# Shaping a minibinder against the methyltransferase TrmO

The target, tRNA (N6-threonylcarbamoyladenosine(37)-N6)-methyltransferase TrmO from Chloroflexota, or possibly one domain of it: MTFKSQAVTLHPIGRVEREEGGRGLSPENLSARPARILLDPSLTDGLMGLETGSDIVVLYHLHLSTGYELHVHPRGDPDRPLRGVFATRSPRRPNPIGMTTARIRRIEGNALEVVGLDALDGSPVLDVKPHSSFFDSPYTG

The starting binder, 64 residues long: GKVLSAKELEELIEWLLEEAKKDGNKVMIKKAQEILDEVKKDGETKRKEIQIKAEQLLQEFFWS

The two are predicted to dock like this:
């Protein structure tokens, strides 16, 4: 049985907004700058319990990616060792989902101002969850 | 997202080219140079199209 016949539909809950584009759009530079996660207003009540200083896991669509490969060279560099796509964070993956932990700096209505997020301006946000050491740390037994 | 001015776009692409050179990544150097040439030629009239190309390349380079 193939899983391609069992489509799963996800609807974005919001989008990433950044005030300044341009220079330094590396993940490191984007992570160091504030970004807004702007939710659909109808979902605002789902933010209850989050506050300034909360760490959240953001799942977003790497929406500029097209196609995928099962084996990729990191950074698109043929001189780097080939790796299976699931051993990388390459956007050229079957489902181009980005995942990053960010810290909330401010909440205003349906908008979260965060730092640590590496998503480009305009990235659709798929989900937000609280960061949890229990769930997000590997079990080392 | 925000559409960059032609000057901001050129600066973004020049920065990406510099990062590819630091990495020694000849494929990305070539691709970034091609986009830089495009922005210098058509940057005012095709800003959004060129910006998408630059952001796609940037995402491939850094998010892997």
């Amino acid at each position: 049985m193939t899983f391609k016949s069992q489509a799963v539909t996800l609807h974005p809950i919001g989008r990433v907004e950044r005030e300044e584009g341009g220079r330094g759009l590396s993940p490191e530079n984007l992570s160091a700058r504030p970004a807004r996660i702007l939710l659909d207003p109808s979902l605002t009540d789902g933010l209850m319990g989050l506050e300034t200083g909360s760490d959240i896991v953001v799942l977003y669509h790497l929406h500029l990616s097209t196609g995928y490969e099962l084996h990729v060279h990191p950074r698109g560099d043929p001189d780097r060792p080939l790796r299976g796509v699931f051993a990388t964070r390459s956007p050229r993956r079957p489902n181009p989902i980005g995942m990053t932990t960010a810290r909330i700096r401010r909440i205003e209505g349906n908008a979260l101002e965060v730092v640590g997020l590496d998503a480009l301006d305009g990235s659709p946000v798929l989900d937000v969850k609280p960061h949890s050491s229990f769930f997000d740390s590997p079990y080392t037994g | 997202g925000k559409v960059l001015s032609a000057k901001e776009l050129e600066e973004l692409i020049e920065w990406l080219l510099e990062e590819a050179k630091k990495d020694g990544n000849k494929v990305m150097i070539k691709k970034a140079q091609e986009i830089l040439d495009e922005v210098k030629k058509d940057g005012e009239t095709k800003r959004k199209e060129i910006q998408i190309k630059a952001e796609q390349l940037l995402q491939e380079f850094f998010w892997s």

The site consists mostly of target loops. A glycine-rich one runs from Glu19 to Ser26, and a charged one carries Arg75, Asp77 and Arg80. The target also offers nonpolar surface at Pro27, Leu30, Leu64 and Leu120, along with the polar groups of Tyr60 and Asp118. The binder meets this site with two helices, the loop between them and both chain ends. Below, target residues are always identified as such, and all others belong to the binder.

Every structure is a computer model, and the effects on binding are predicted from those models, not measured.

## The helical face and the chain ends

What happens when the starting design takes E11S, N25T, Q59M and F62M together?

The set is predicted to be harmful, and the start remains the running best. Originally, Glu11 forms a salt bridge with target Arg23, and Asn25 hydrogen-bonds to the backbone of target Arg75. Gln59 rests on target Leu62 and Pro91, and Phe62 on target Ser26 and Pro27. The candidate cannot be placed reliably on the target, and no single change can be blamed.

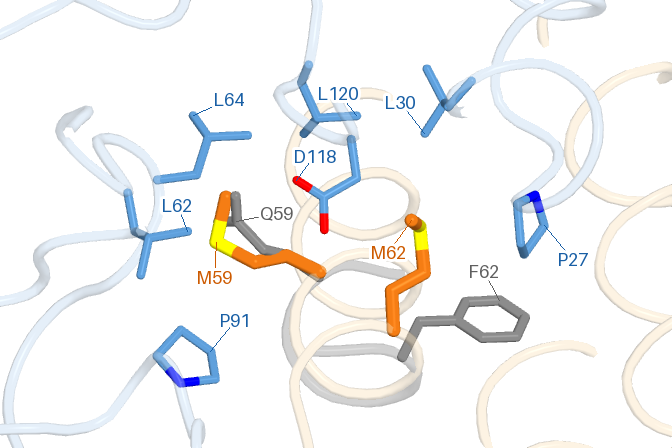
Q59M and F62M near target Pro27, Leu62 and Pro91, with old side chains gray, new ones orange and target residues blue. In every panel, a dashed line is a polar contact in that particular model; the text follows the consensus of the predictions, so the two can differ.

How does L58P, in the second helix, fare?

It is predicted to be harmful and is dropped. Leu58 lies against target Leu25, while the proline version has no dependable bound model. Proline lacks the backbone NH that a helix uses for hydrogen bonding, so it probably distorts this segment.

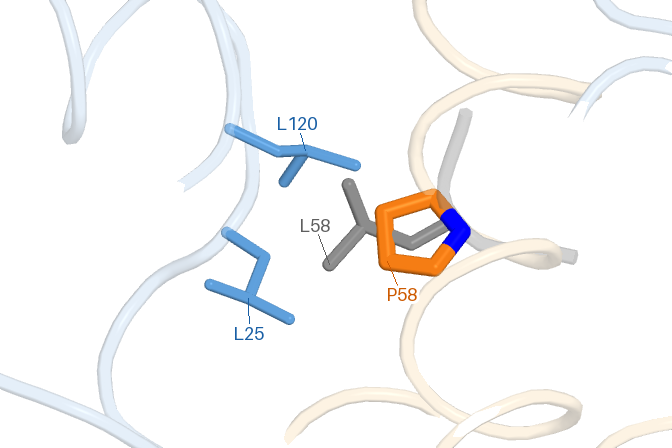
L58P beside target Leu25 and Leu120.

What do K2R, L4M, L58I and S64D do as a group?

They are predicted to be helpful, and all four enter the running best. Arg2 keeps the backbone hydrogen bond to target Asp121 and adds a salt bridge with target Glu20. Asp64 trades serine's hydrogen bond to the backbone of target Arg75 for a salt bridge with that residue, and bonds backbone to backbone with target Arg89. Met4 touches target Gly22 but not target Gly21, Ile58 stays on target Leu25, and Gln59 leaves target Leu62. The new charge pairs could explain the gain, though neither is tested alone.

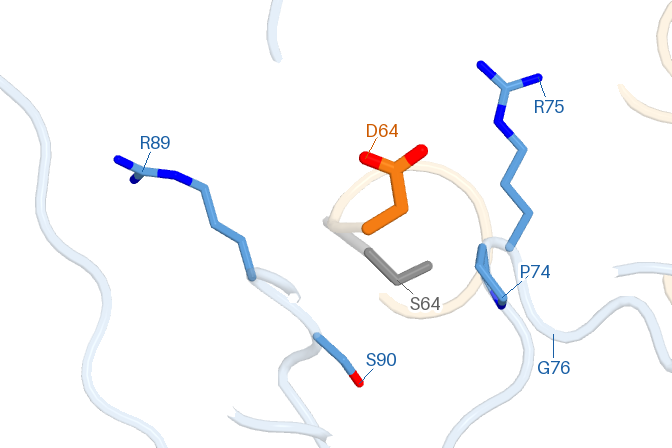
S64D among target Pro74, Arg75 and Arg89.

What follows from W63M, near the C-terminus?

The prediction is that it is very harmful, so tryptophan stays. Trp63 fits against target Pro27 and Leu30 and hydrogen-bonds to target Tyr60 and Asp118. Methionine yields no trustworthy placement, perhaps because it offers neither a broad ring nor a side-chain hydrogen-bond donor.

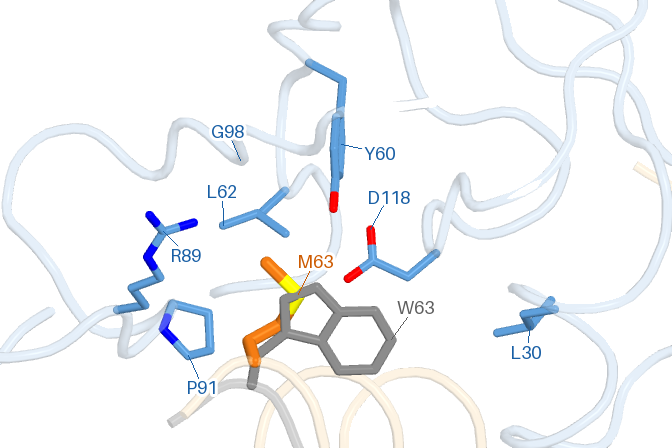
W63M with target Leu30, Tyr60 and Asp118.

## Around the target's Arg75 loop

How does a candidate with D23S, N25H, I52E and E55Y compare?

These changes are predicted to be harmful and are set aside. In the running best, Asp23 pairs with target Arg75 and Arg80, and Asn25 bonds to the backbone of target Arg75. Ile52 grazes target Leu64, and Glu55 leans on target Leu120. Losing the acid at 23 may matter, but the candidate's position is too uncertain to show new contacts.

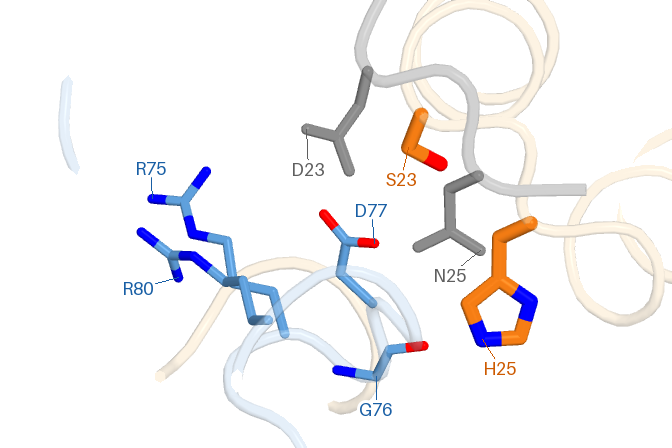
N25H and D23S facing target Arg75, Asp77 and Arg80.

What is the effect of F61V, late in the second helix?

Valine is predicted to be harmful, so Phe61 is kept. Both side chains contact target Arg75, but a flat ring probably covers arginine better than a short, branched group does. Asp64 also loses its backbone bond to target Arg89. Gln59 gains contacts with target Leu62 and Leu64, and Phe62 with target Arg75, apparently without making up the difference.

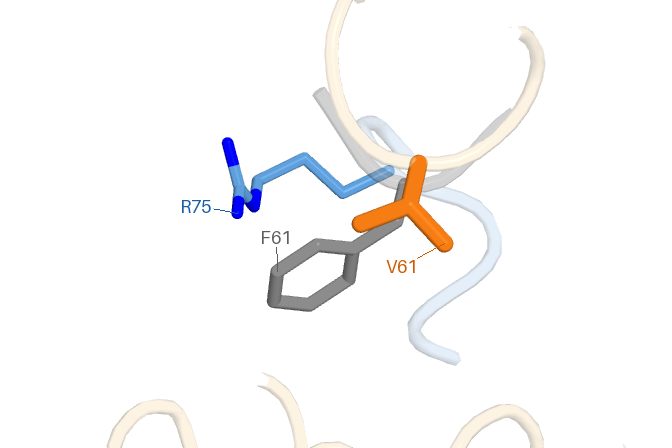
F61V next to target Arg75.

And M28N, early in the same helix?

This change is predicted to be severely harmful and is discarded. Met28 sits against target Gly76, and with asparagine no convincing complex emerges. A shorter, polar residue less suited to helices may disturb that contact or the binder's own fold.

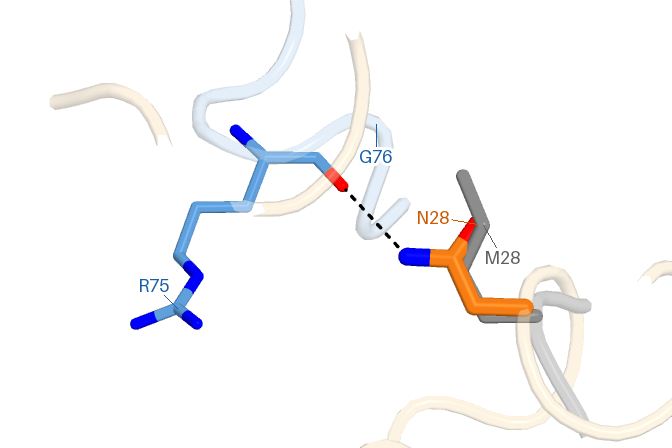
M28N near target Arg75 and Gly76.

What about its neighbour, V27Y?

Tyrosine is predicted to be helpful and joins the running best. Like valine, it meets target Pro78, and aromatic rings often stack well on proline, which may be the advantage. Elsewhere, Leu12 picks up target Gly24, and Asp64 loses its backbone bond to target Arg89. That bond also vanishes with F61V, so its loss alone seems not to decide an outcome.

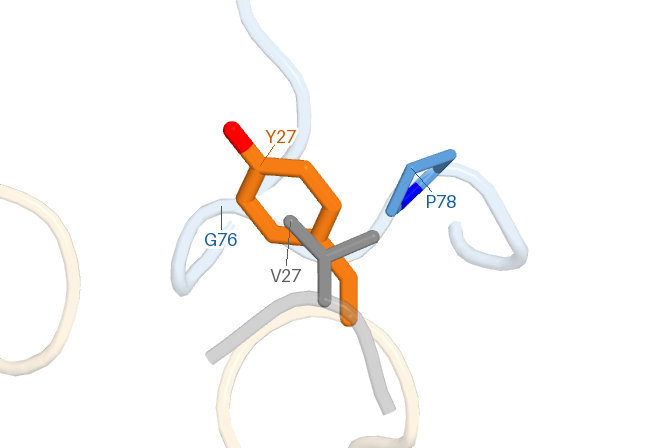
V27Y alongside target Gly76 and Pro78.

## The target's glycine-rich loop and other contacts

How does the design respond to W15H in the first helix?

Histidine is predicted to be very harmful and is not adopted. Trp15 spans target Gly24, Leu25 and Ser26, whereas His15 touches target Arg23 and Ser26 and hydrogen-bonds to target Glu28. Met4, Leu12 and Leu16 find new contacts, but Arg2 loses its bond to target Asp121 and Met28 leaves target Gly76. The larger ring probably seats this loop in a way that a new polar bond cannot replace.

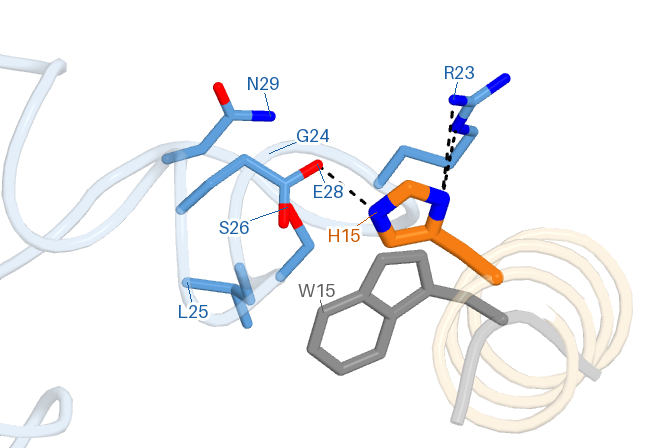
W15H against target Arg23, Leu25, Ser26 and Glu28.

What comes of pairing L12A with E55L, one in each helix?

The pair is predicted to be very helpful, and both carry forward. Leu12 touches target Gly24 and Leu25, while the smaller Ala12 meets target Gly22. Leu55 keeps glutamate's partners, target Leu64 and Leu120. Arg2 gains a bond to the backbone of target Glu19, Glu11 reaches target Gly22, and Trp15 reaches target Arg23. Met28 loosens from target Gly76, and Asp64 loses its salt bridge.

Alanine may let the loop settle closer, and leucine should suit nonpolar partners better than an acid does, but their shares cannot be separated.

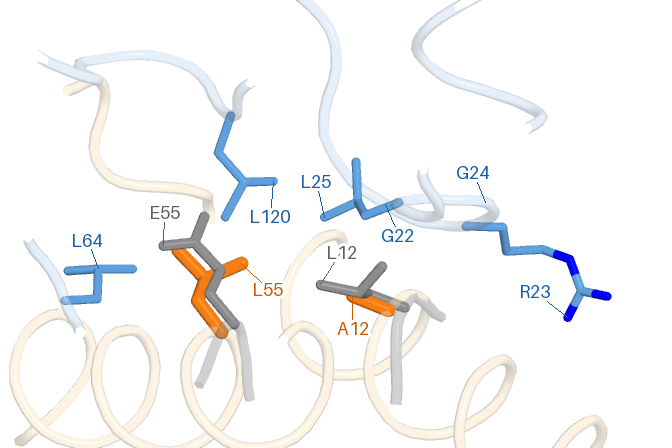
E55L and L12A with target Gly22, Leu25, Leu64 and Leu120.

Where do E11S, E18Y, L55F and Q59H lead?

Together they are predicted to be highly harmful, and none is kept. Ser11 still touches target Gly22, but Tyr18 gives up glutamate's salt bridge with target Arg23. Phe55 adds target Leu25 to its partners, and His59 adds target Leu62 and Pro91, while Trp15 slips off target Leu25 and Ser26. The lost charge pair and tryptophan contacts may outweigh the extra packing.

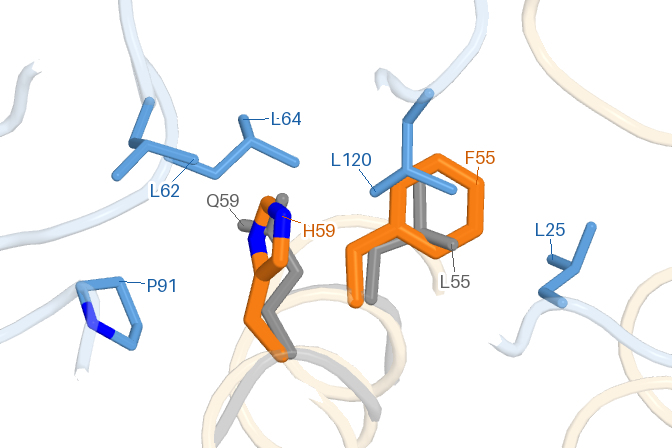
L55F and Q59H among target Leu25, Leu62, Leu64, Pro91 and Leu120.

What if two first-helix acids are replaced, through E18R and D23N?

Replacing them is predicted to be very harmful, so both acids stay. Glu18 pairs with target Arg23, but Arg18 finds no stable partner. Asp23 bridges to target Arg75 and Arg80, whereas Asn23 only brushes the former. Asp64 regains its salt bridge with target Arg75, yet the result suggests that negative charge matters at one or both changed positions.

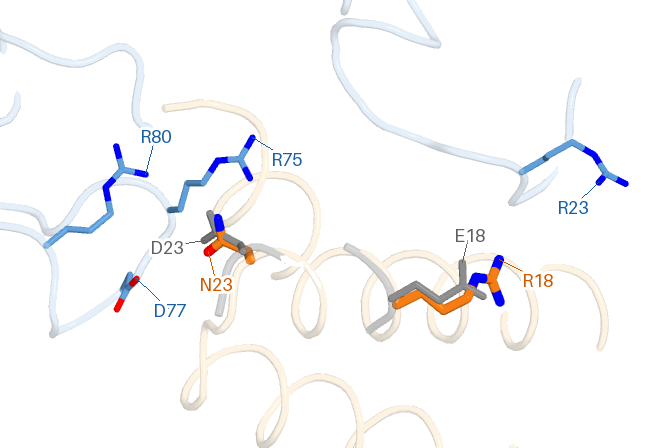
D23N and E18R with target Arg23, Arg75 and Arg80.

How does M4H, near the N-terminus, turn out?

It is predicted to be harmful, and Met4 remains. Methionine nestles against target Gly21 and Leu25, while histidine merely skims them and target Glu20. A flexible, nonpolar chain probably fits this spot better. The Asp64 salt bridge returns here too, without rescuing the candidate.

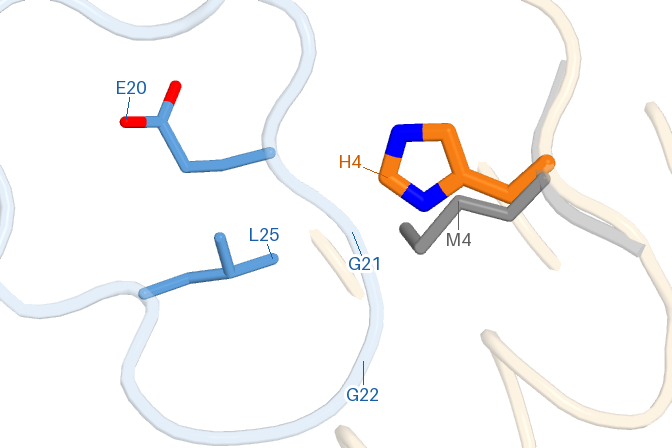
M4H beside target Glu20, Gly21 and Leu25.

## The second helix and the C-terminal tail

What does M28N do in the present running best?

Again it is predicted to be severely harmful and is rejected. Met28 now only grazes target Arg75 and Gly76, yet asparagine still leaves the binder without a reliable placement. Such faint contacts do not explain so large an effect, which suggests that methionine supports the binder's own structure.

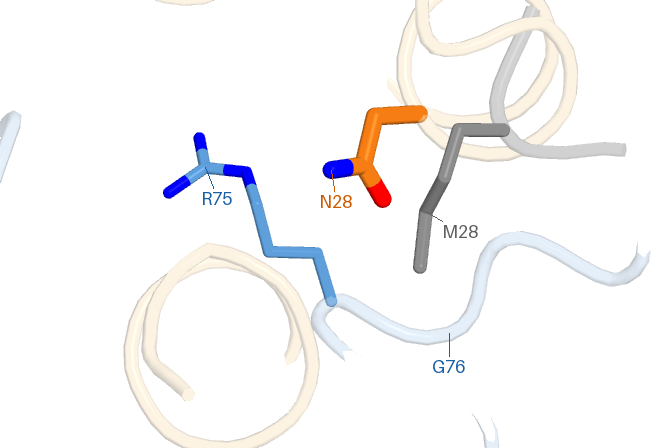
M28N shown with target Arg75 and Gly76.

How do I58V and D64E fare together?

Though conservative, these changes are predicted to be harmful and are left behind. Val58 still meets target Leu25. Glu64 keeps the backbone bond to target Arg89 and adds a salt bridge with target Arg75, while Arg2 loses its bond to target Glu19. Thinner packing by valine is a possible cause, but the contacts do not settle it.

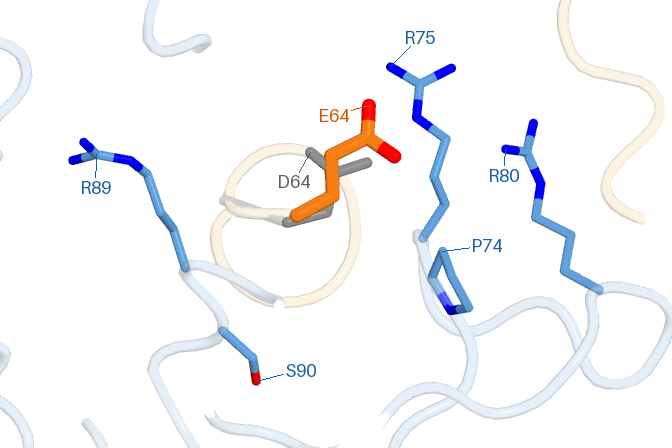
D64E near target Arg75, Arg80 and Arg89.

What is the result of E60I with W63K?

The combination is predicted to be very harmful, leaving the running best unchanged. Position 60 switches from target Gly76 to target Arg92. Lys63 hydrogen-bonds to target Tyr60 and Ser90, touches target Leu62 and forms a salt bridge with target Asp118. However, it abandons tryptophan's contacts with target Ser26, Pro27, Leu30 and Leu120, and polar bonds seem a poor substitute for that coverage.

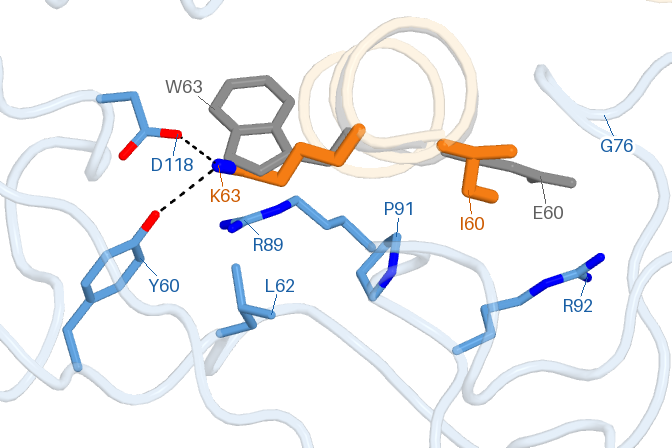
W63K and E60I with target Tyr60, Gly76, Arg92 and Asp118.

And E60I by itself?

Alone it is predicted to be harmless, with no real gain either, so Glu60 stays. The same switch from target Gly76 to target Arg92 occurs. This points to W63K as the main source of harm in the previous candidate.

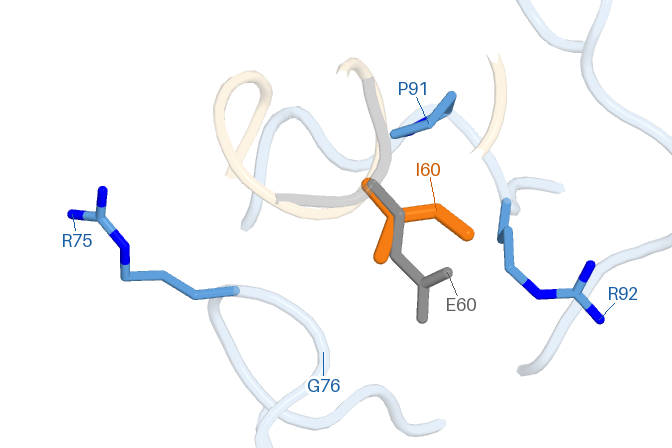
E60I near target Gly76 and Arg92.

## The binder's loops and position 61

What do R2Y, E18L, L55S and F61Y bring?

As a set they are predicted to be strongly harmful, and all are dropped. Beforehand, Arg2 bonds to target Glu19 and Asp121, and Glu18 pairs with target Arg23. Leu55 lies on target Leu64 and Leu120, and Phe61 on target Arg75. The candidate has no credible bound arrangement. Removing both a charge pair and a nonpolar contact could be responsible, though no change is isolated.

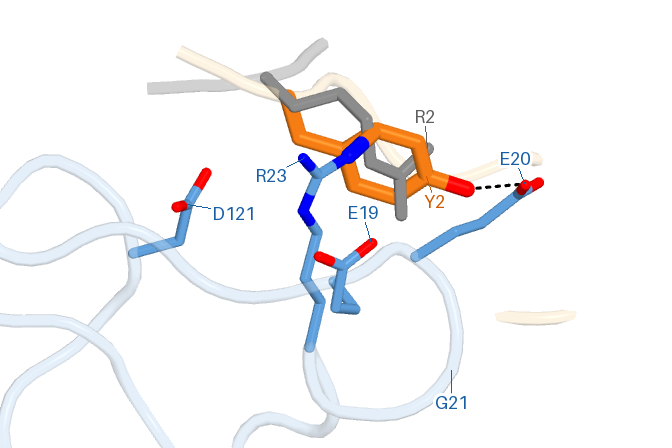
R2Y beside target Glu19, Glu20 and Asp121.

What happens with the larger side chains of N25Q and F61W?

They are predicted to be very harmful and are not retained. Gln25 loses asparagine's bond to the backbone of target Arg75 and only skims target Asp77 and Arg80. Trp61 stays on target Arg75 and adds a backbone hydrogen bond to it. Gln56, Gln59 and Trp63 gain contacts, but Asp23 parts from target Arg80 and Leu55 from target Leu64. Either larger residue may be shifting the fit.

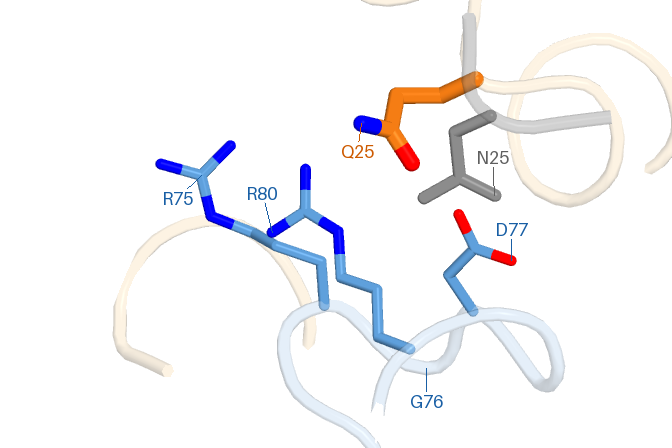
N25Q facing target Arg75, Asp77 and Arg80.

## The interface as a whole

The best design overall carries K2R, L4M, L12A, V27Y, E55L, L58I and S64D. It is predicted to be far better than the start, and its interface is modelled with confidence.

Its sequence: GRVMSAKELEEAIEWLLEEAKKDGNKYMIKKAQEILDEVKKDGETKRKEIQIKALQLIQEFFWD

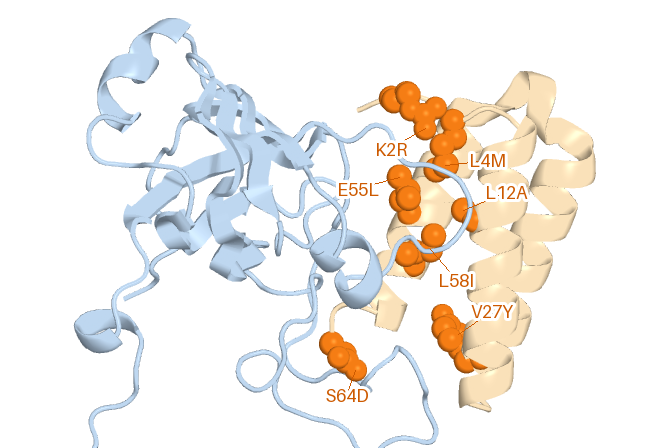
The whole final complex, with the target pale blue, the binder pale orange and side chains that differ from the start as orange spheres.

The predictions favor tryptophan in two places: Trp15 across the target's glycine-rich loop, and Trp63 by target Pro27, Leu30, Tyr60 and Asp118. Along the target's charged loop they favor aromatic rings, with Tyr27 on target Pro78 and Phe61 on target Arg75. Methionine is preferred over the polar alternatives tried at 4 and 28, while position 60 accepts glutamate or isoleucine.

Less certainly, because the evidence comes from grouped changes, they favor acids at 18 and 23 facing target arginines, asparagine at 25, a small residue at 12, leucine at 55 and isoleucine at 58, with Arg2 and Asp64 at the ends.

They argue against shrinking the aromatic anchors, putting proline at 58 or asparagine at 28, removing the acids at 18 and 23 together, and giving up broad nonpolar contact for an extra hydrogen bond or salt bridge.